The target is a Bet v I/Major latex protein domain-containing protein from Jatropha curcas.

Target sequence: MGVVTFEGQNEGSSVPPAKLFKMMVLEAERYIPKVVPGLFKGLDNLQGEGGSGTVRHVNFSEGYQFSHLKQTLDGIDEENFIFDYSIVGGDPAFIDTTKVEKMSFQVKFETSPNGRNISKRSCKAYTVDGVEVNEDEIRAFLEKTNQTFFETVKIYEAYALANPDDV

Starting minibinder: DDDDDEEKRRILLLLNGWIFMLAIILFDVFFFFNDDDDDDEEEEEEEEEEIIKNFIKILESIMKKRRKILNS

Folding the sequences together gives this model.
């Protein structure tokens, strides 16, 4: 059983950790339509198709499947601004479960000792026991997911700086 | 009363955590499907539209659950 890890952080900004965590996690429903309209051409139609839905218990273990991926929400730490989640199956182009049985991710927002507000992301790919894998390819994949995440953070940071009264 | 309000807050927090996680994964999916360098812009647009439609359907489902809880 092996674990391939990759950790990274961004250069940081003047947007405080509590504010980023609020926008991205605590009030995600409020901010996602505001910060990603340019990336999703179809988001403008979201509010017109609301229809009445039934309310049921929210169950972490059932999850929501997105684009052939199976995900779990592993934890939310409001005090320390930490969010944990995993990918446990789905599209082989994203996760080849014959070689990697699970990928787990932790996001944390904090103020560094030099006063900059940084975002950190830790990745772990759990390899299938007894299966030979290319760890460098896995690490490069994890690095790319970190790059994508930090680009997403830049979008939220830009919104917060441009709209200080809205955050 | 106050116990109901705390329960609602926790459920709403969990639903918003799902929205955040799905948004992160959506961006990953976009970048991985677009990583292949290019030949067929029409095929890329169809994949992006399907991914966006799926994301919107899931987001609408979560938003409906949130509205029910807020109104109960």
């Amino acid at each position: 059983m092996g674990v391939v890890t990759f950790e990274g952080q961004n250069e940081g900004s003047s947007v405080p950790p509590a504010k980023l965590f609020k926008m991205m996690v605590l009030e995600a429903e409020r901010y996602i339509p505001k910060v990603v309209p340019g990336l999703f051409k179809g988001l403008d139609n979201l509010q017109g198709e609301g229809g009445s839905g039934t309310v049921r218990h929210v169950n972490f273990s059932e999850g929501y499947q997105f684009s052939h991926l199976k995900q779990t929400l592993d934890g939310i730490d409001e005090e320390n601004f930490i969010f944990d989640y995993s990918i446990v199956g789905g599209d082989p182009a994203f996760i080849d479960t014959t070689k990697v049985e699970k990928m787990s991710f932790q996001v944390k927002f904090e103020t560094s000792p030099n006063g900059r507000n940084i975002s950190k992301r830790s990745c772990k790919a759990y390899t299938v026991d007894g299966v030979e894998v290319n760890e460098d390819e896995i690490r490069a994949f994890l690095e790319k997911t970190n790059q994508t995440f930090f680009e997403t953070v830049k979008i939220y940071e830009a919104y917060a700086l441009a709209n200080p009264d809205d955050v | 009363d106050d116990d109901d309000d705390e329960e609602k807050r926790r459920i709403l927090l969990l639903l918003n955590g799902w929205i955040f996680m799905l948004a992160i994964i959506l961006f990953d999916v976009f970048f991985f499907f677009n990583d292949d360098d290019d030949d067929d812009e029409e095929e890329e647009e169809e994949e992006e539209e399907e991914i966006i439609k799926n994301f919107i359907k899931i987001l609408e489902s979560i938003m409906k659950k949130r509205r029910k809880i807020l109104n109960s």

Every structure and every effect on binding described here is a computer prediction, not a measurement.

## Trial 1: Positions 11, 16 and 52

In the binder's first helix, Ile11 grazes target Val58 and Asn16 hydrogen-bonds to the backbone of target Leu26. In its second helix, Ile52 just reaches target Leu39. Would you expect Ile11Asp, Asn16Phe and Ile52Val to destabilise the complex?

Result: Yes, the complex is predicted to be greatly destabilised, with no reliable pose. Phenylalanine's side chain cannot replace the hydrogen bond, which may contribute, but the three swaps cannot be separated here.

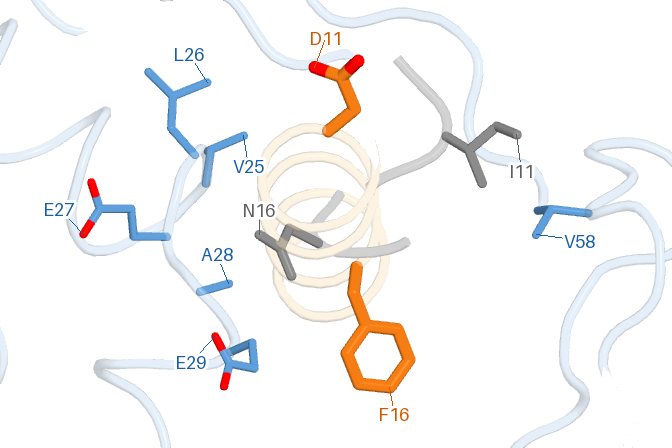
Asn16Phe and Ile11Asp laid onto the earlier pose near target Leu26, Glu29 and Val58, with old side chains gray, new ones orange and target residues blue. Here and below, any dashes link polar atoms that lie close in one sampled model; the discussion ignores those that don't recur across predictions.

## Trial 2: Positions 47, 51 and 52

On the binder's second helix, Glu47 has no lasting contact, Ile51 brushes target Phe66 and Ser67, and Ile52 grazes target Leu39. Does the binder bind better with Glu47Arg, Ile51Leu and Ile52Val?

Result: Yes, predicted binding is better, and all three swaps carry forward. Binder Val52 now rests against target Leu39, while Arg47 and Leu51 behave much like the residues they replace. The smaller valine may fit more snugly, though no single swap can take the credit.

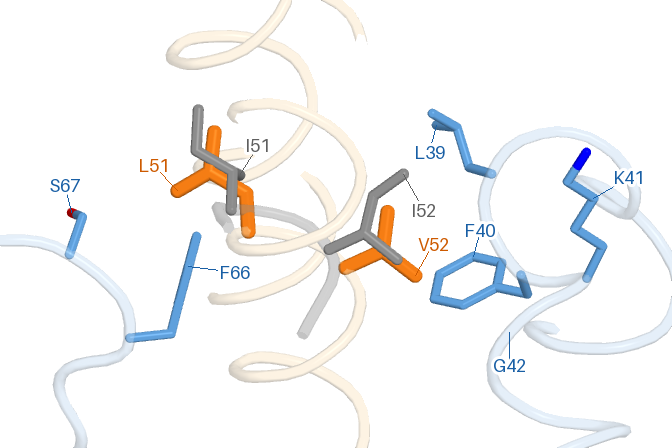
Ile51Leu and Ile52Val beside target Leu39, Phe40, Phe66 and Ser67.

## Trial 3: Positions 26, 32 and 56

Binder Leu26 lies against target Phe40 and Phe66, binder Phe32 against target Phe94 and Phe141, and binder Ile56 against target Gly42 and Leu46. Is the variant with Leu26Pro, Phe32Leu and Ile56Met an improvement over the best design so far?

Result: No, it is a large step backward in predicted binding, and the binder cannot be placed with confidence. Proline is a natural suspect, since it lacks the backbone hydrogen that helps hold a helix together, but the other swaps may contribute.

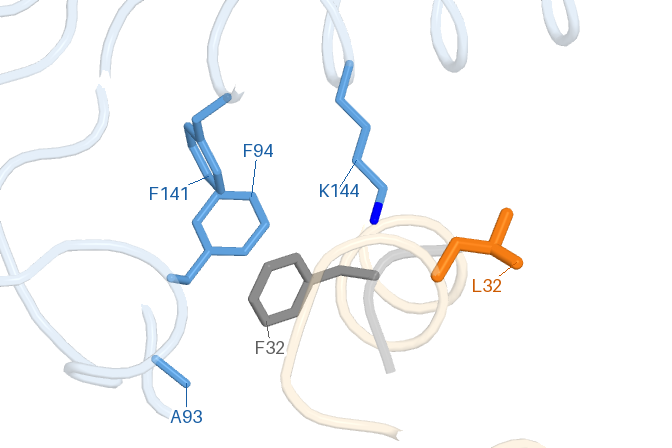
Phe32Leu laid onto the earlier pose near target Phe94, Phe141 and Lys144.

## Trial 4: Positions 9 and 64

Binder Arg9 only skims target Glu78, and binder Lys64 has no steady partner. Do Arg9Asn and Lys64Leu leave affinity intact?

Result: No, predicted affinity drops sharply, and no dependable pose emerges. Two positive charges are removed, but the sparse contacts do not explain so large a loss.

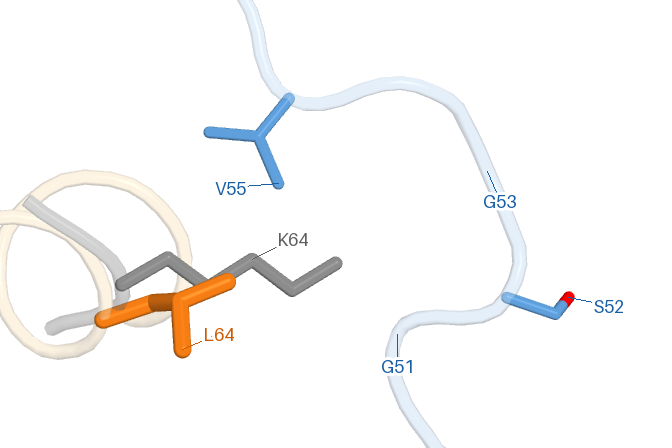
Lys64Leu laid onto the earlier pose near target Gly51, Ser52 and Val55.

## Trial 5: Positions 16, 24 and 27

Binder Asn16 hydrogen-bonds to target Glu29 and the backbone of target Leu26. Further along the helix, Ile24 meets target Tyr85 and Phe149, and Phe27 meets target Val36 and Thr152. True or false: Asn16Asp, Ile24Met and Phe27Leu would boost affinity.

Result: False; predicted affinity goes down. Binder Asp16 hydrogen-bonds to the backbone of target Ala28 and Glu29, while binder Met24 and Leu27 touch only target Thr152. Lost hydrophobic packing may be responsible, as may the new negative charge beside target Glu27 and Glu29.

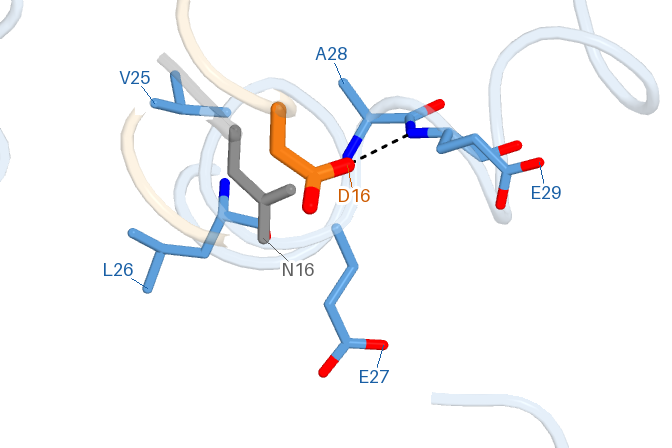
Asn16Asp beside the target stretch from Val25 to Glu29.

## Trial 6: Positions 21 and 65

Binder Met21 nestles among the target's strand residues Gln71, Thr72, Leu73, Phe83 and Tyr85, and binder Lys65 hydrogen-bonds to target Tyr64. Would you expect Met21Trp and Lys65Glu to destabilise the complex?

Result: Yes, the modelled complex is far less stable, with no trustworthy pose. A bulky, rigid tryptophan may not fit where flexible methionine does, although the charge reversal at binder position 65 could also matter.

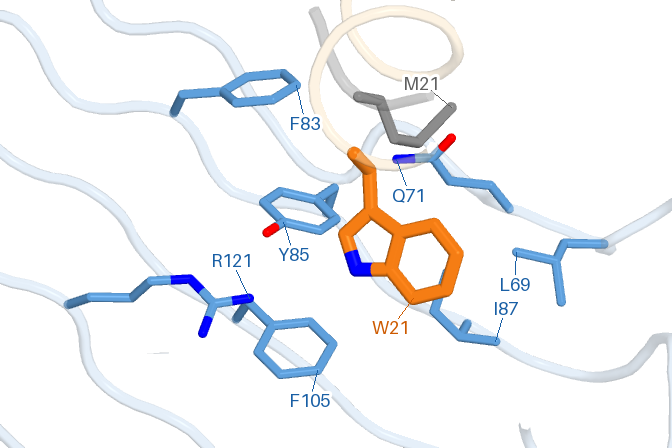
Met21Trp among target Gln71, Phe83, Tyr85 and Ile87.

## Trial 7: Positions 19, 26 and 64

Binder Ile19 presses against target Ala28, Glu29 and Ile32, and binder Leu26 against target Phe40 and Phe66. Binder Lys64 makes no regular contact. Does the binder bind better with Ile19Tyr, Leu26Pro and Lys64Glu?

Result: No, predicted binding is far worse, and the pose is uncertain. Proline may again disrupt the first helix, and tyrosine may crowd the target helix opposite, but neither effect is isolated.

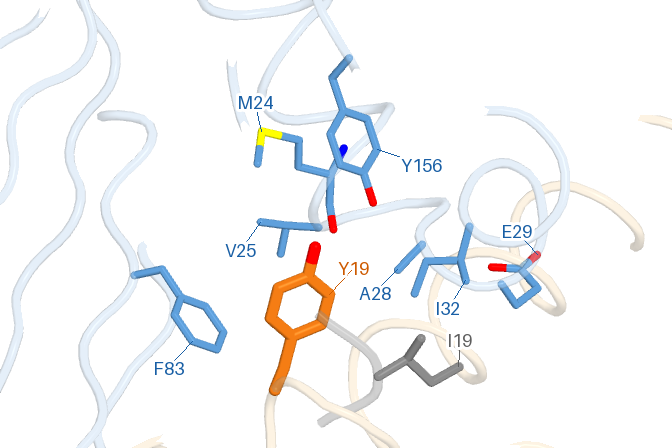
Ile19Tyr laid onto the earlier pose near target Ala28, Glu29 and Ile32.

## Trial 8: Position 28

Binder Asp28, a charged residue in a mostly oily stretch of the first helix, touches target Phe94, Thr145 and Thr148. Is the Asp28Phe variant an improvement over the best design so far?

Result: No, predicted binding takes a major step backward, leaving no credible pose. This time one swap is responsible. The space beside the two target threonines probably suits a small polar group better than a large ring.

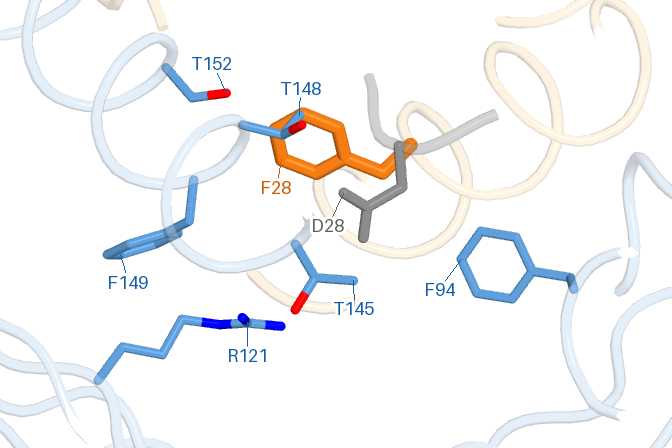
Asp28Phe laid onto the earlier pose near target Phe94, Thr145 and Thr148.

## Trial 9: Positions 20, 32 and 56

Binder Phe20 sits among target Met24, Val25, Phe83 and Phe149. Binder Phe32 contacts target Phe94 and Phe141, and binder Ile56 contacts target Gly42 and Leu46. Do Phe20Asp, Phe32Leu and Ile56Thr leave affinity intact?

Result: No, computed affinity falls steeply, and the binder finds no convincing placement. All three swaps remove hydrophobic surface. Burying aspartate in a nonpolar pocket is plausibly the costliest part, because a charge gives up its water and gains no partner.

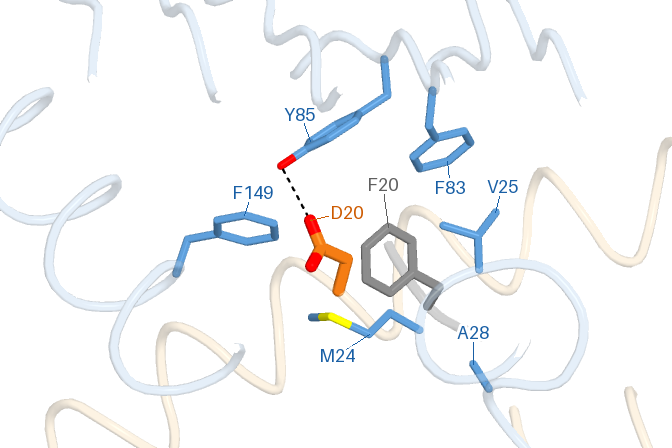
Phe20Asp among target Met24, Val25, Phe83 and Phe149.

## Trial 10: Positions 22 and 59

Binder Leu22 leans on target Tyr64, Phe66 and Gln71, and binder Leu59 on target Leu43. True or false: Leu22Ile and Leu59Lys would boost affinity.

Result: False; predicted affinity goes far down, with no reliable pose to inspect. Lysine brings a charge to a hydrophobic contact, and isoleucine branches closer to the backbone than leucine does. Either could spoil the fit.

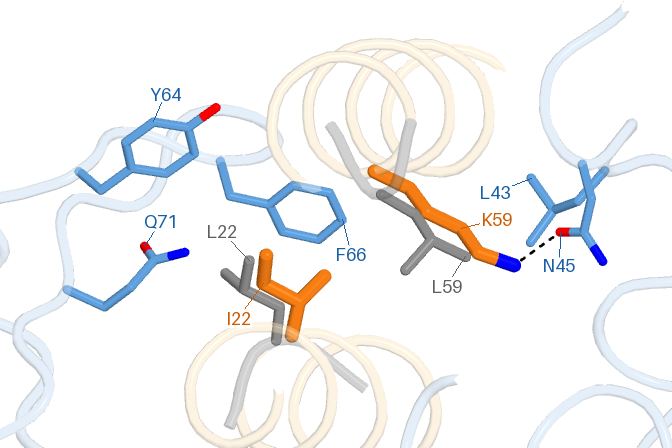
Leu22Ile and Leu59Lys with target Leu43, Tyr64, Phe66 and Gln71.

## Trial 11: Position 18

On the binder's first helix, Trp18 spreads across target Gly63, Tyr64, Gln71 and Leu73. Would you expect Trp18Glu to destabilise the complex?

Result: No, predicted stability stays about the same, and the swap is not adopted here. Binder Glu18 touches only target Phe60. The tryptophan's broad contact apparently adds little net benefit, so a residue can look important without being needed.

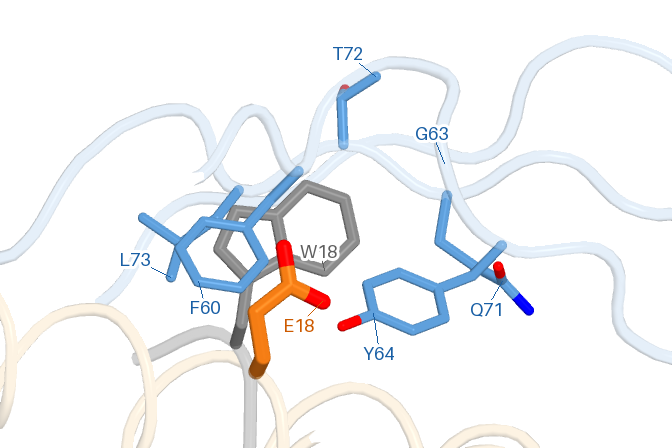
Trp18Glu beside target Phe60, Tyr64, Gln71 and Leu73.

## Trial 12: Position 14

One helical turn earlier, binder Leu14 rests on target Phe60 and Leu73. Does the binder bind better with Leu14Arg?

Result: Yes, it is predicted to bind better, and the swap is kept. Binder Arg14 still lies against target Phe60 and now hydrogen-bonds to the backbone of target Leu73. Arginine probably suits this site because its long stem can pack while its tip reaches a polar backbone group.

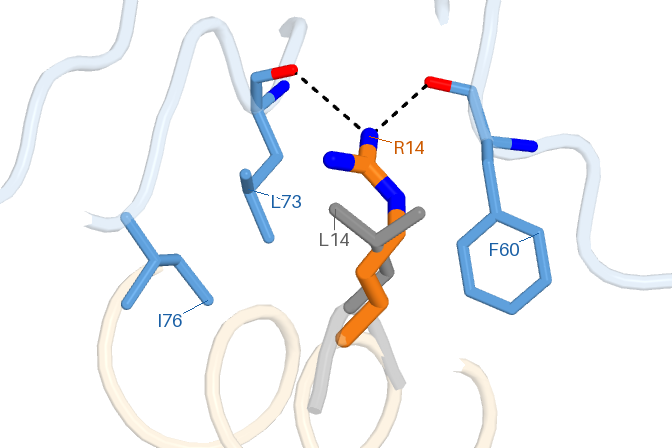
Leu14Arg with target Phe60, Leu73 and Ile76.

## Trial 13: Position 58

From the binder's second helix, Ile58 contacts the rings of target Tyr64 and Phe66. Is the Ile58Ala variant an improvement over the best design so far?

Result: No, predicted binding is on par, so isoleucine stays. Binder Ala58 merely brushes target Gln65. Elsewhere, binder Arg67 gains a hydrogen bond to the target backbone and binder Ser61 loses one. The isoleucine's packing seems dispensable, perhaps because other binder residues also cover those rings.

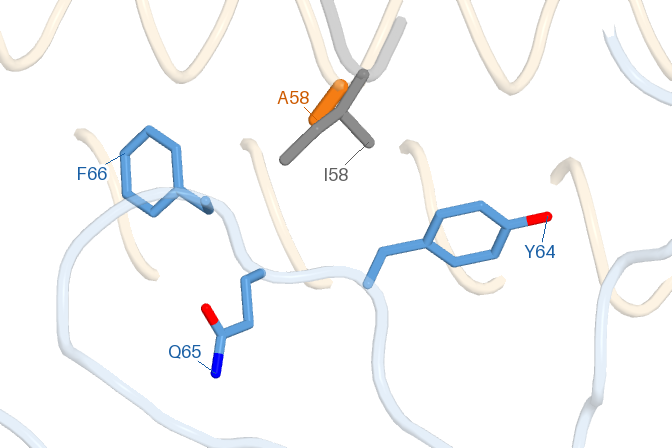
Ile58Ala beside target Tyr64, Gln65 and Phe66.

## Trial 14: Positions 15, 26 and 65

Binder Leu15 touches target Val58 and Phe60, binder Leu26 touches target Leu39 and Phe66, and binder Lys65 now lies on target Val58. Do Leu15Met, Leu26Val and Lys65Asn leave affinity intact?

Result: No, predicted affinity drops a long way. Binder Met15 keeps only target Phe60, binder Val26 keeps only target Phe66, and binder Asn65 has no stable contact. Each swap gives up some packing, and the losses may add together.

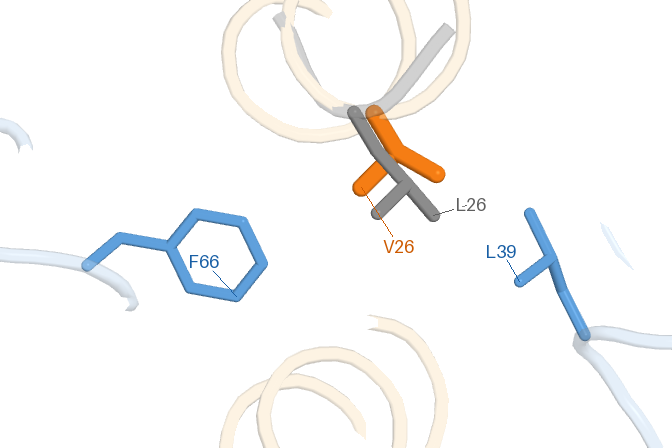
Leu26Val with target Leu39 and Phe66.

## Trial 15: Positions 13, 21 and 27

Binder Leu13 meets target Leu26, Ile76 and Glu78. Binder Met21 occupies the site around target Gln71, Phe83 and Tyr85, and binder Phe27 meets target Val36, Leu39 and Thr152. True or false: Leu13Met, Met21Ala and Phe27Asn would boost affinity.

Result: False; computed affinity plunges, and the pose cannot be trusted. Alanine probably leaves a hollow against the target's strands, while asparagine puts a polar group on a largely nonpolar surface. Each swap's share is unknown.

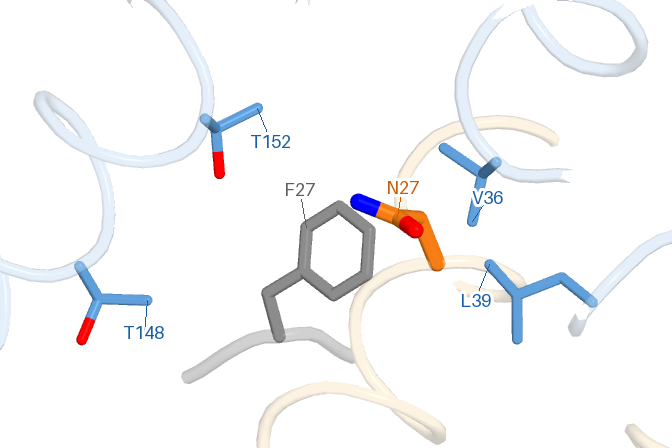
Phe27Asn laid onto the earlier pose near target Val36, Leu39 and Thr152.

## Trial 16: Positions 56 and 66

Binder Ile56 lies along target Gly42, Leu43 and Leu46, and binder Arg66 forms a salt bridge with target Glu29. Would you expect Ile56Leu and Arg66Tyr to destabilise the complex?

Result: Yes, the complex is predicted to be less stable. Binder Leu56 touches only target Gly42, and binder Tyr66 just grazes target Phe60. Neutral tyrosine cannot keep the salt bridge, a plausible cause, although packing changes along the first helix too.

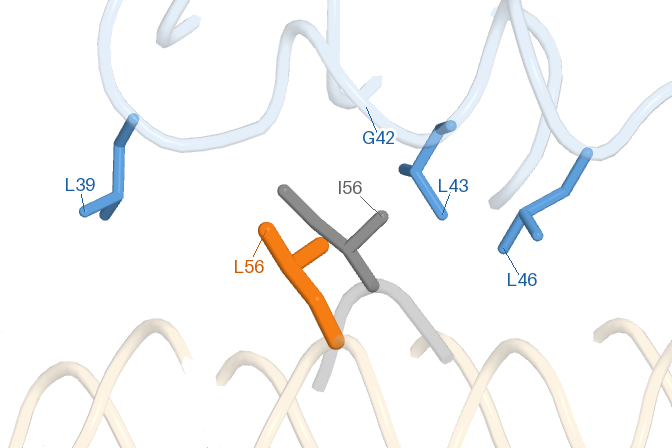
Ile56Leu beside target Leu39, Gly42, Leu43 and Leu46.

## Trial 17: Positions 18 and 56

Binder Trp18 now covers target Phe60, Gly63, Tyr64 and Gln71 through Leu73, while binder Ile56 still meets target Gly42, Leu43 and Leu46. Does the binder bind better with Trp18Glu and Ile56Leu?

Result: Yes, predicted binding is better, and both swaps carry forward. The pose shifts, leaving binder Glu18 without a steady contact and bringing binder Leu56 onto target Phe40. Binder Leu26 also gains target Phe40 and Leu43.

Trp18Glu alone is neutral in an earlier design, and Ile56Leu fares worse when paired with Arg66Tyr. The benefit therefore seems to depend on context: removing the bulky tryptophan may let the leucines settle against the target differently.

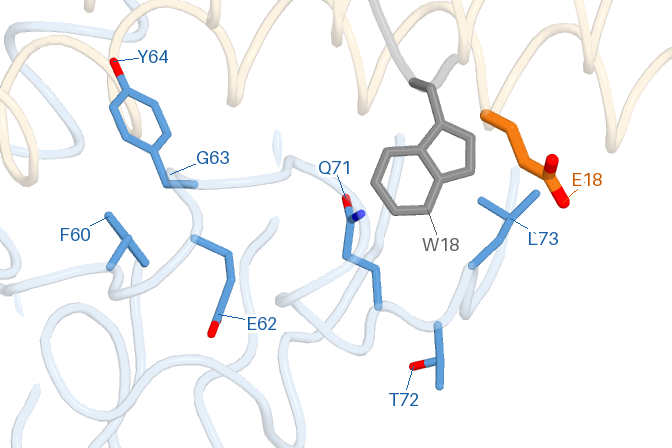
Trp18Glu with target Phe60, Gly63, Tyr64 and Leu73.

## Trial 18: Positions 23 and 63

Binder Ala23 lightly touches target Ile32, Leu39, Thr152 and Tyr156, and binder Met63 rests on target Glu29. Is the variant with Ala23Leu and Met63Phe an improvement over the best design so far?

Result: No, it is a big step backward in modelled binding. Binder Leu23 presses on target Ile32 and Tyr156, and binder Phe63 on target Glu29, Leu43 and Gln47. However, the pose moves, and binder Leu26 loses target Phe40 and Leu43. The larger side chains may win their contacts by pushing the binder out of a better fit.

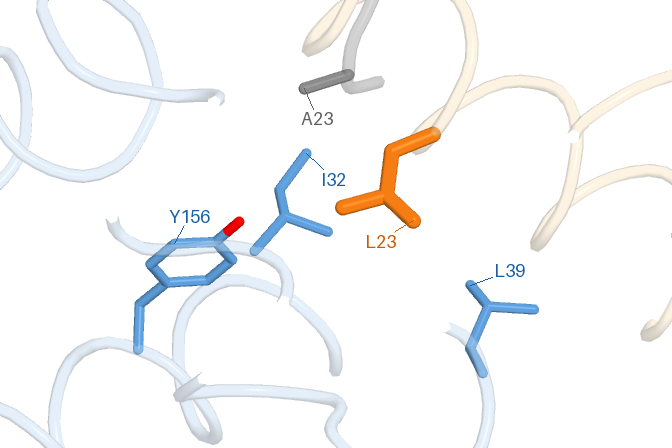
Ala23Leu among target Ile32, Leu39 and Tyr156.

## Trial 19: Position 31

Near the end of the binder's first helix, Phe31 contacts target Leu46, Gly51, Lys144 and Thr148. Does Phe31Pro leave affinity intact?

Result: No, predicted affinity drops severely. Binder Pro31 makes no lasting contact, the pose shifts, and binder Asn16 loses its packing against target Ala28 and Glu29. Both the missing ring and a distorted helix could contribute.

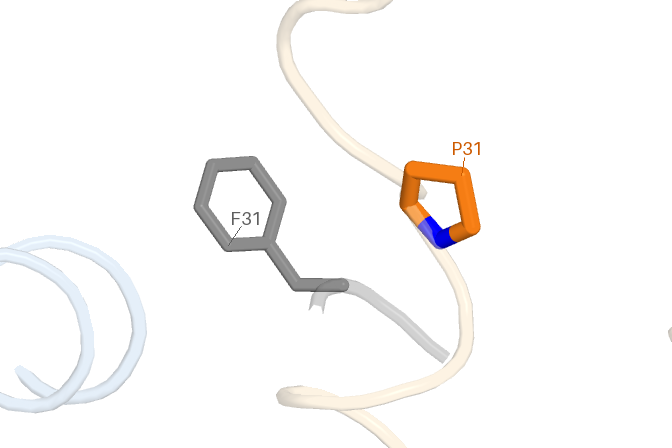
Phe31Pro, with the old binder laid onto the new pose and no target residue near enough to draw.

## What this target wants

The best design overall comes from trial 17 and carries Leu14Arg, Trp18Glu, Glu47Arg, Ile51Leu, Ile52Val and Ile56Leu. It is predicted to bind far better than the starting design, with a confidently modelled interface.

Final sequence: DDDDDEEKRRILLRLNGEIFMLAIILFDVFFFFNDDDDDDEEEEEEREEELVKNFLKILESIMKKRRKILNS

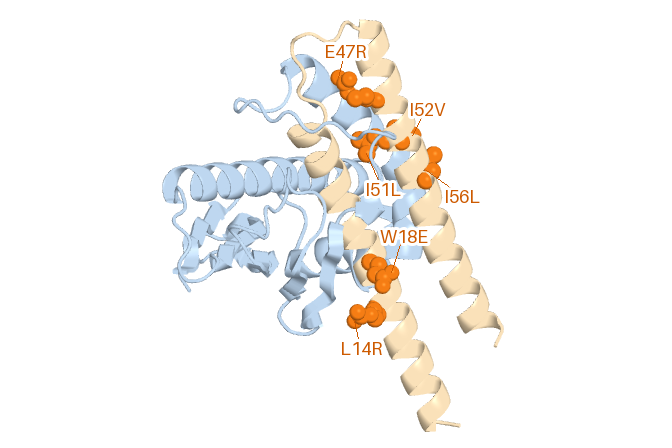
The whole final complex, with the target pale blue, the binder pale orange and side chains that differ from the start as orange spheres.

The predictions favor a hydrophobic first helix that carries most of the interface. Binder Phe20 supplies a ring for target Met24, Val25, Phe83 and Phe149, and flexible binder Met21 fits against the target's strands. Binder Leu22 and Leu26 cover target Phe66, while binder Ile19 meets target Ile32. Further on, the binder's aromatic Phe27, Phe31 and Phe32 span a surface that includes target Leu46, Phe94 and Lys144. Most of these positions change only in groups, so their individual needs are inferred.

The favored polar residues sit at particular spots. Binder Asn16 hydrogen-bonds to target Glu29 and the backbone of target Leu26, binder Asp28 hydrogen-bonds to target Thr148, and binder Arg9 pairs with target Glu78. Arginine is preferred to leucine at binder position 14, though in the final pose it lies against target Leu73 without its earlier hydrogen bond. The second helix adds aliphatic support, with binder Val52 and Leu56 on target Phe40, while binder positions 18 and 58 appear not to need large hydrophobic side chains.

The predictions argue against proline in the first helix, charges at the binder's hydrophobic positions 20 and 59, extra bulk at its positions 21, 23 and 28, and trimming the side chains at its positions 21, 26 and 27.